Edits to an antibody Fv against a mycobacterial DUF3887 protein

The target is a DUF3887 domain-containing protein from Mycobacteriaceae: MAAAITALGIGVALGAAPGATAADAPDQVALTTIDDIAAGNYAAVTARFDPELQKRLSPKALQQVWDGYQRTFGAYQSHGGPEDTARGDLTVVNVPLQMDRMPGQFRVKIHPDGTIAGVYFLREGVPVP

The starting Fv is: VH: EVQLVQSGAEVKKPGASVKVSCKASGYFSDFDEYHWVRQAPGQGLEWIGGIVRVFELAKYRRKFQGRVTMTADTSTSTVYMELSSLRSEDTAVYYCTRGRHIQGRELIGYWGQGTLVTVSS VL: DVQVTQSPSSLSASVGDRVTITCRSSQSLLDRRGNNLLSWYLHKPGKAPQLLIYGASNRASGVPDRFSGSGSGTDFTLTISSLQPEDFATYYCLQDRSVRPTFGQGTKVEIK

Backbone model:
Amino acid sequence: MAAAITALGIGVALGAAPGATAADAPDQVALTTIDDIAAGNYAAVTARFDPELQKRLSPKALQQVWDGYQRTFGAYQSHGGPEDTARGDLTVVNVPLQMDRMPGQFRVKIHPDGTIAGVYFLREGVPVP
Amino acid sequence: EVQLVQSGAEVKKPGASVKVSCKASGYFSDFDEYHWVRQAPGQGLEWIGGIVRVFELAKYRRKFQGRVTMTADTSTSTVYMELSSLRSEDTAVYYCTRGRHIQGRELIGYWGQGTLVTVSS
Amino acid sequence: DVQVTQSPSSLSASVGDRVTITCRSSQSLLDRRGNNLLSWYLHKPGKAPQLLIYGASNRASGVPDRFSGSGSGTDFTLTISSLQPEDFATYYCLQDRSVRPTFGQGTKVEIK
Repeated sequence: MAAAITALGIGVALGAAPGATAADAPDQVALTTIDDIAAGNYAAVTARFDPELQKRLSPKALQQVWDGYQRTFGAYQSHGGPEDTARGDLTVVNVPLQMDRMPGQFRVKIHPDGTIAGVYFLREGVPVP
Repeated sequence: EVQLVQSGAEVKKPGASVKVSCKASGYFSDFDEYHWVRQAPGQGLEWIGGIVRVFELAKYRRKFQGRVTMTADTSTSTVYMELSSLRSEDTAVYYCTRGRHIQGRELIGYWGQGTLVTVSS
Repeated sequence: DVQVTQSPSSLSASVGDRVTITCRSSQSLLDRRGNNLLSWYLHKPGKAPQLLIYGASNRASGVPDRFSGSGSGTDFTLTISSLQPEDFATYYCLQDRSVRPTFGQGTKVEIK
């Protein structure tokens, strides 16, 4: 607490200072994205895409990919913790998926500005290229 | 409507490899499941493995792991099965299959005409 | 791996007979949604196999009413209520609950 006790009583208005590390922000983008997909909130997901990905992958197309994945891997159950890999200026986040028939992983490529460059539903064990 | 046309019969010697192709006529999608199933003379149906390209999924029956590879070429709408280190007991009719969507499930449902592979010295 | 075992291995029957074939799985074939991931196929010489029953009890499109499936979990039955001449064939169950689908060994139905 600064000497700001004098100025603010309790409501301190301070300058902004962003604190999240790049790893934390991309992890939260990836986890929010799989949670939205599992909840059927496909439009919220595609709103986080970069402009080029938005042109290629509509909310309906994303739903179709997810439905197809669940036909093969079984119904979604839960996810594990994210694991980050750097690739150039992108952060690639892998999120393990527990599915009813076999395990999988959700992969998200994330720009430094937090927008999504790519999403992938994969079998367990596919390495980051 | 969906047609799966397989490559022709093969005669191979023990120790060789065989690569059987399966071309899908009409629509081809990376989301489709493809499987290979064989029937040796006097034997029942035996699942060998399956692939789904979009998920980079390949799964093989344990007794074939290390000797079988399944691939797909989207540009030619063709799936392949390669079986190496052939033995006489690998003599069989090999079927490719394509998944059939029924009530939210992918079932083995569309079949190619079969490819006879004969392994003899 | 999940094993599925059919019984009998073969049988002989007359046209009009009721035929039953059983399939037993080493593990439950129920998924989280309560579906039994077991299918039945018919295979005649010189033809590709044909799907008869999926989900243990649902007839595939175009399959005659005389074919029915029953059972749940580990024990399943295919019934042909009145055998027709076109029904002599080999019948297979297939489990698709696990990572690696497996066929039963087959039941050959011969018409006397």

The site combines a helical stretch of the target (Gln64 to Phe73), a loop carrying Asp100, Arg101 and Met102, and a strand from Phe121 to Arg123, with Val126 just beyond. Numbering runs sequentially along each chain, not by an antibody scheme. Nothing here is measured: structures and binding effects are all computational predictions. Each mutant is made from, and compared with, the baseline, meaning the best design so far.

Heavy-chain F31Q changes a CDR-H1 phenylalanine that rests against target Val65. This edit weakens predicted binding, and the mutant has no reliably modelled pose. A polar amide is probably a poor partner for the valine.

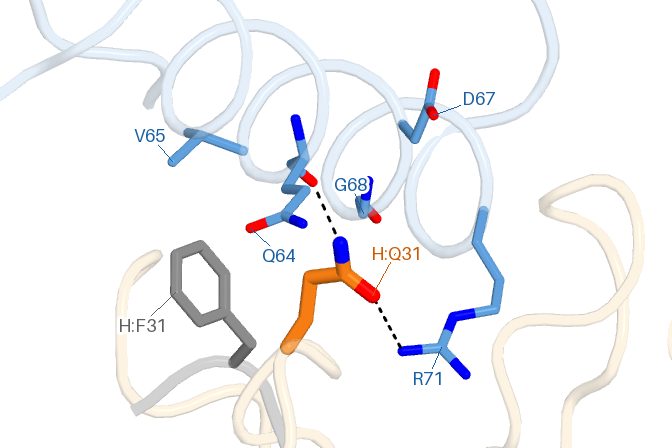
Heavy-chain F31Q near target Val65 and Gly68, with the old side chain gray, the new one orange and target residues blue. Dashes in these pictures mark polar contacts in a single prediction; the text follows the consensus of the predictions, so the two can differ.

Heavy-chain E56G removes a CDR-H2 side chain from a residue that lies against target Leu122 and Val126 and makes a backbone hydrogen bond to target Arg123. Here's the deal: it is predicted to bind far worse. Its placement is uncertain, but glycine plausibly both loses the packing and loosens the backbone.

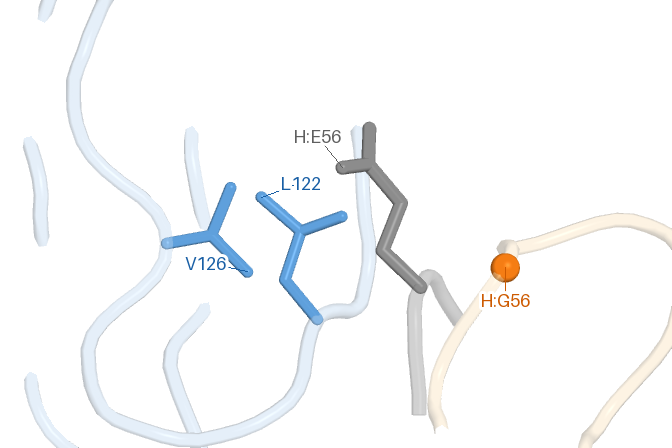
Heavy-chain E56G laid onto the earlier pose, beside target Leu122 and Val126.

Light-chain R97K replaces a CDR-L3 arginine that forms a salt bridge with target Asp100 and hydrogen-bonds to its backbone. The computed verdict is reduced binding, with no trustworthy pose. Lysine keeps the charge, so the shape and extra donors of the guanidinium group likely matter.

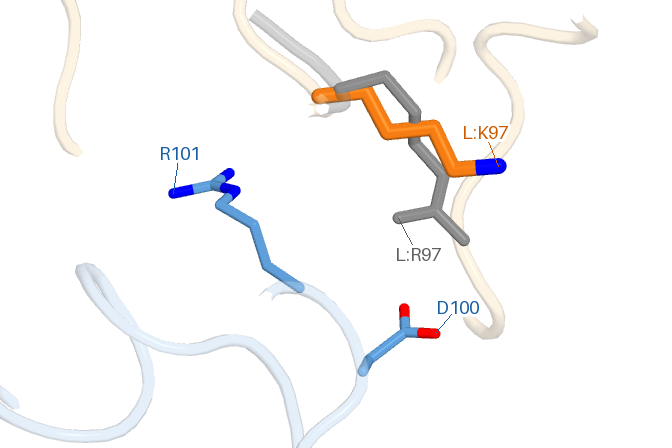
Light-chain R97K laid onto the earlier pose, beside target Asp100 and Arg101.

Heavy-chain F55V alters a CDR-H2 residue nestled among target Gly68, Tyr69, Thr72, Phe73 and Phe121, its backbone hydrogen-bonded to that of target Arg123. Predicted binding trails the baseline by a long way, and no clear pose emerges. Valine is presumably too short to span this aromatic patch.

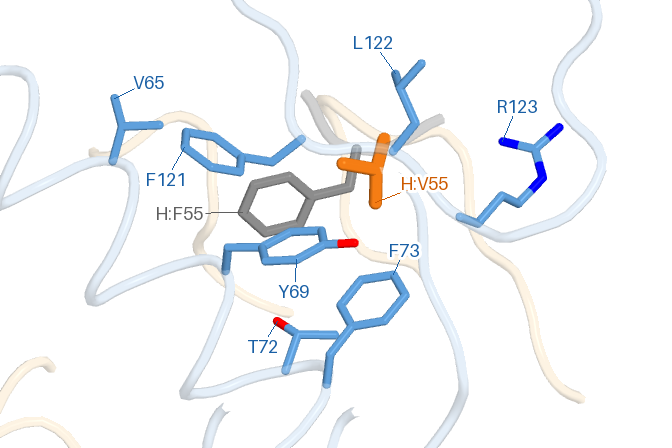
Heavy-chain F55V among target Tyr69, Thr72, Phe73 and Phe121.

Heavy-chain L57S swaps out a leucine touching target Phe73, Met102 and Arg123. Carrying it, the Fv is expected to be a weaker binder than the baseline. The new contacts can't be assigned, but a small polar serine would likely leave that greasy surface uncovered.

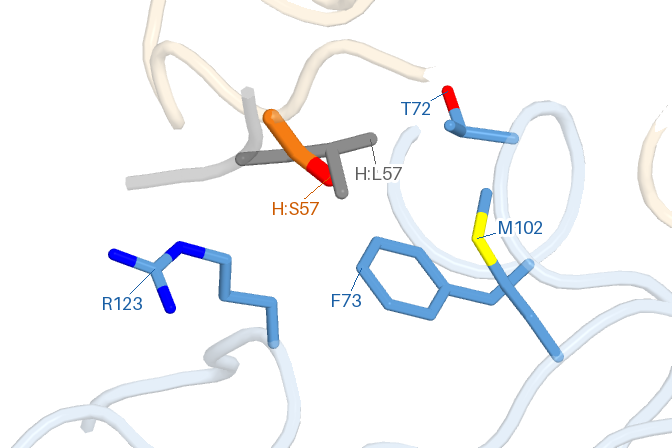
Heavy-chain L57S with target Phe73, Met102 and Arg123.

Light-chain D31K reverses the charge of a CDR-L1 aspartate sitting near the similarly charged target Asp100. Note that it is expected to weaken the complex greatly, leaving no dependable pose. Simple charge pairing suggests the opposite, so the contacts don't explain this. Possibly lysine is unwelcome beside light-chain Arg32 and Arg33.

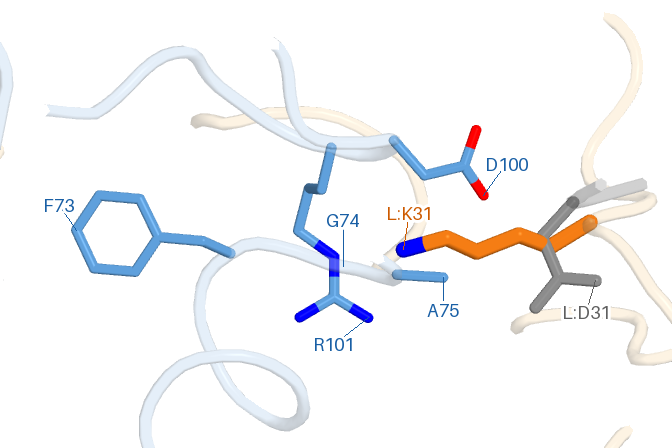
Light-chain D31K laid onto the earlier pose, near target Asp100 and Arg101.

Heavy-chain F55M puts methionine in place of the ring that meets target Tyr69, Phe73 and Phe121. The edit sharply weakens predicted binding, and the docking is uncertain. Taken with valine, this suggests that being hydrophobic is not enough here.

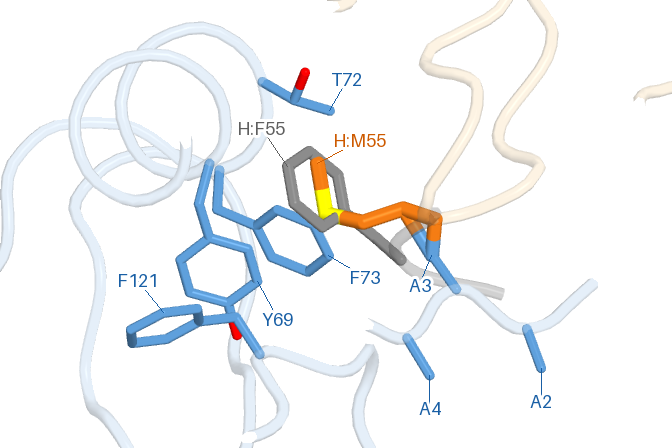
Heavy-chain F55M with target Tyr69, Thr72, Phe73 and Phe121.

Heavy-chain G104P changes a CDR-H3 glycine that only grazes target Arg71. This mutant is predicted to bind far better, and it becomes the baseline. The proline has no lasting target contact, but the pose shifts. Heavy-chain Phe31 reaches target Gly68, heavy-chain Arg105 hydrogen-bonds to the target Arg71 backbone, and light-chain Arg33 hydrogen-bonds to target Gln70. Meanwhile heavy-chain Phe55 loses target Gly68 and its backbone bond with target Arg123, and heavy-chain Glu56 loses target Val126. Proline may stiffen the loop in a shape that suits the site.

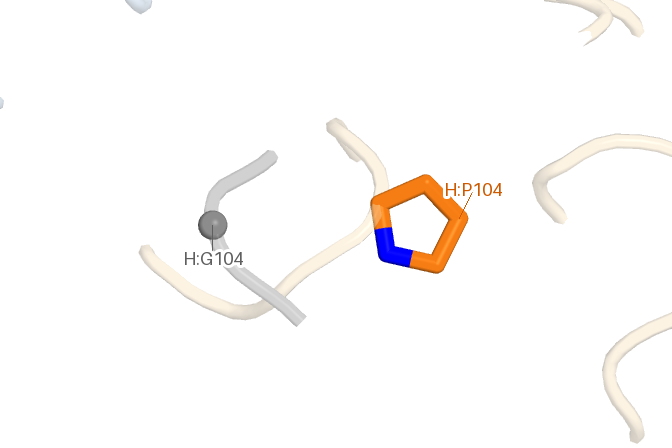
Heavy-chain G104P, with the old binder laid onto the new pose and no target residue close enough to draw.

Heavy-chain F55M comes up again on the proline background, where the ring contacts target Tyr69, Thr72 and Phe73. The verdict is greatly reduced predicted binding, without a settled pose. The preference for a flat ring apparently survives the shift.

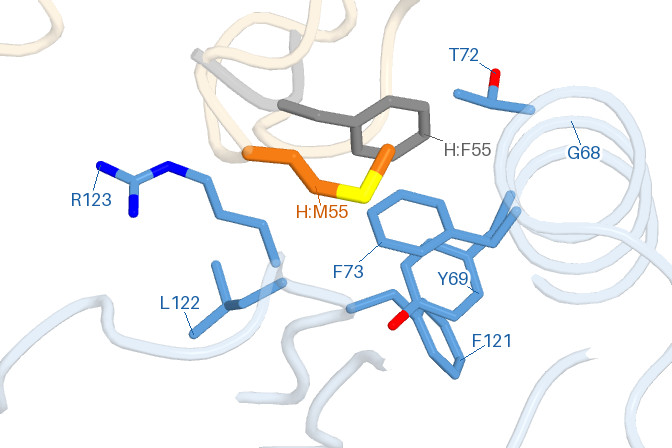
Heavy-chain F55M beside target Gly68, Tyr69, Thr72 and Phe73.

Heavy-chain A58R enlarges a CDR-H2 alanine that has no consistent contact with the target. Predicted binding surpasses the baseline, so the edit is carried forward. The arginine makes no steady contact either, though neighbouring heavy-chain Leu57 picks up packing against target Phe73, as in the starting design. Any benefit looks indirect, and the contacts say little about its cause.

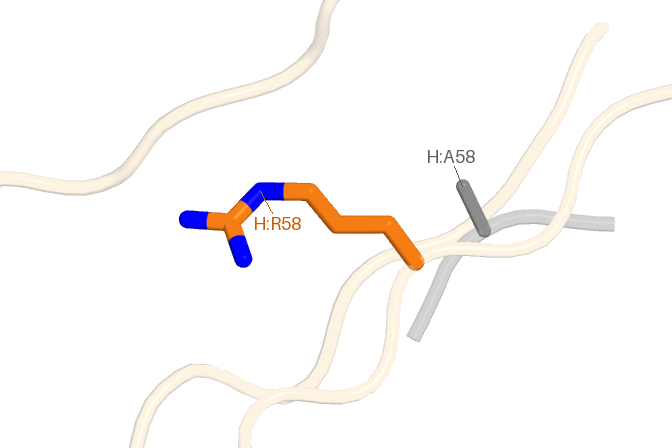
Heavy-chain A58R, with no target residue close enough to draw.

Heavy-chain R105I replaces the arginine that hydrogen-bonds to the target Arg71 backbone while lying near the positive target Arg101. With it, the Fv is predicted to be a far weaker binder. Isoleucine finds no stable contact, so the hydrogen bond probably outweighs any charge repulsion.

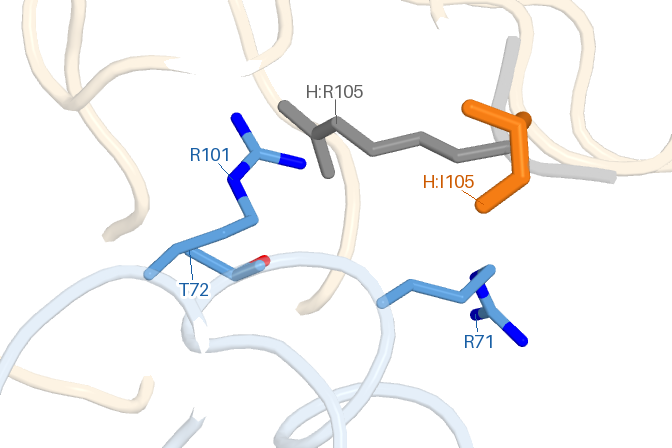
Heavy-chain R105I with target Arg71, Thr72 and Arg101.

Heavy-chain E56D shortens the glutamate, which in this baseline touches target Leu122 and Val126 and has its backbone bond to target Arg123. The edit is expected to leave the complex about as strong, and it is not kept. Aspartate retains that bond and adds a salt bridge to the same arginine, but gives up the packing, while heavy-chain Leu57 loses target Phe73. The changes seem to cancel.

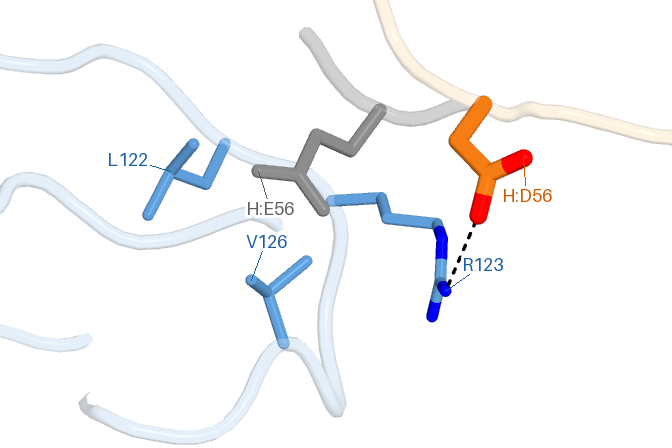
Heavy-chain E56D with target Leu122, Arg123 and Val126.

Light-chain V99L lengthens a CDR-L3 valine that leans on target Met102. It leaves predicted binding roughly as is, so valine stays. Leucine touches the same methionine, now joined by heavy-chain Lys59, while light-chain Arg33 loses its bond to target Gln70. Either aliphatic side chain appears adequate.

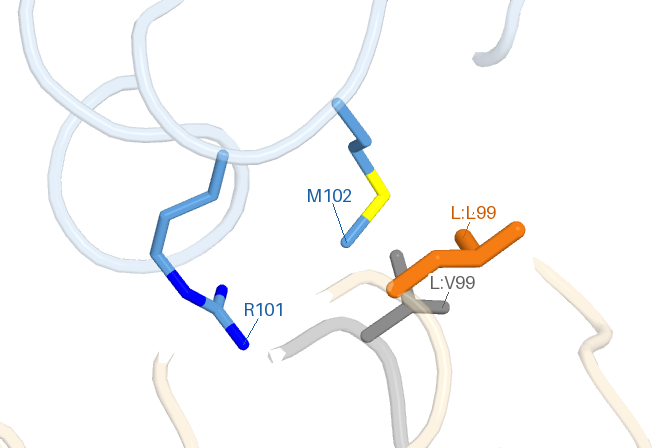
Light-chain V99L with target Arg101 and Met102.

Heavy-chain L57H introduces an imidazole where leucine meets target Phe73, Met102 and Arg123. The deal with this mutant is that it is predicted to bind worse. Histidine trades target Arg123 for Thr72, which heavy-chain Phe55 stops touching, and light-chain Arg97 gains a backbone hydrogen bond to target Arg101. As with serine, polarity probably suits this patch poorly.

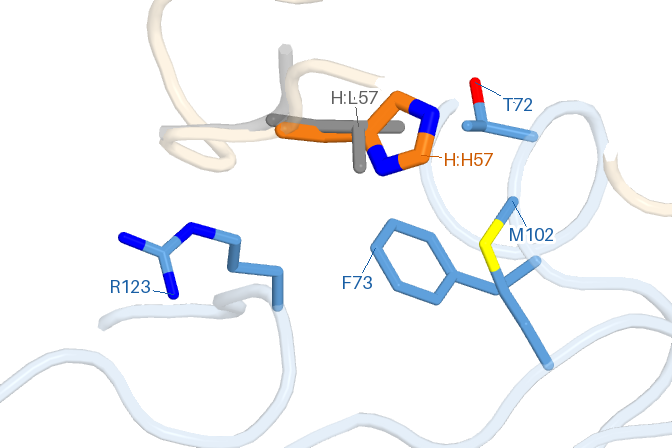
Heavy-chain L57H with target Thr72, Phe73, Met102 and Arg123.

Heavy-chain F31L changes a ring that now just brushes target Gln64, Val65, Gly68 and Arg71. The computed verdict is improved binding, and this is the new baseline. Leucine settles against target Val65. It likely fits the helix surface better than phenylalanine while supplying the hydrophobicity glutamine lacks.

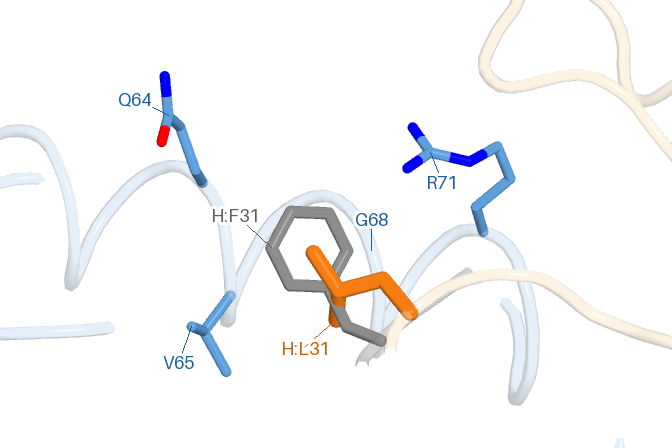
Heavy-chain F31L with target Gln64, Val65, Gly68 and Arg71.

Light-chain D96Y replaces a CDR-L3 aspartate that holds target Arg101 through a salt bridge and a backbone hydrogen bond. Predicted binding trails the baseline. Tyrosine hardly reaches that arginine, although light-chain Arg97 gains a backbone bond to it. Heavy-chain His101 and Arg105 also lose their packing on target Arg71 and Arg101, respectively. The missing charge pair is the likely cost.

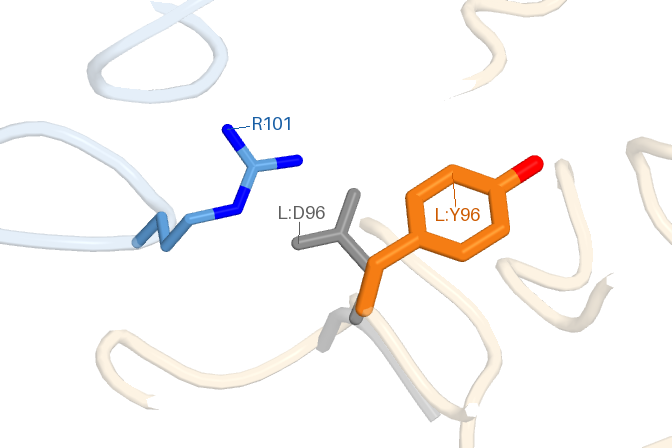
Light-chain D96Y beside target Arg101.

The best design overall carries heavy-chain F31L/A58R/G104P. It is predicted to bind far better than the start, with a confidently modelled interface.

Its sequence is: VH: EVQLVQSGAEVKKPGASVKVSCKASGYFSDLDEYHWVRQAPGQGLEWIGGIVRVFELRKYRRKFQGRVTMTADTSTSTVYMELSSLRSEDTAVYYCTRGRHIQPRELIGYWGQGTLVTVSS VL: DVQVTQSPSSLSASVGDRVTITCRSSQSLLDRRGNNLLSWYLHKPGKAPQLLIYGASNRASGVPDRFSGSGSGTDFTLTISSLQPEDFATYYCLQDRSVRPTFGQGTKVEIK

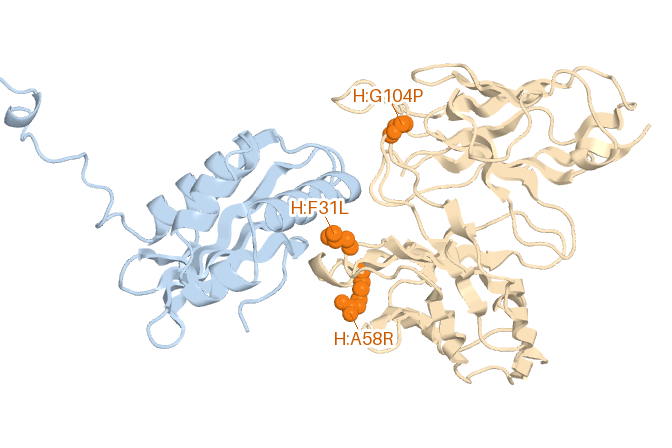
The whole final complex, with the target pale blue, the binder pale orange and side chains that differ from the start as orange spheres.

For this target, the predictions favor a hydrophobic CDR-H2 core: heavy-chain Phe55 against target Tyr69, Phe73 and Phe121, and heavy-chain Leu57 over target Phe73 and Met102, with glutamate or aspartate between them. Around it they favor aliphatic side chains, namely heavy-chain Leu31 on target Val65 and valine or leucine at light-chain 99 on target Met102. The polar anchors are light-chain Asp96 and Arg97, paired with target Arg101 and Asp100, and heavy-chain Arg105 on the target Arg71 backbone. Heavy-chain Pro104 and, less strongly, Arg58 help without steady contacts of their own.

The predictions argue against replacing the ring at heavy-chain 55 with valine or methionine, putting polar residues at heavy-chain 31 or 57, or using glycine at heavy-chain 56. They also disfavor disturbing the polar anchors, even with an arginine-to-lysine swap. A nearby like charge is not sufficient reason to edit, since light-chain Asp31 and heavy-chain Arg105 both fare far better in the predictions than their replacements.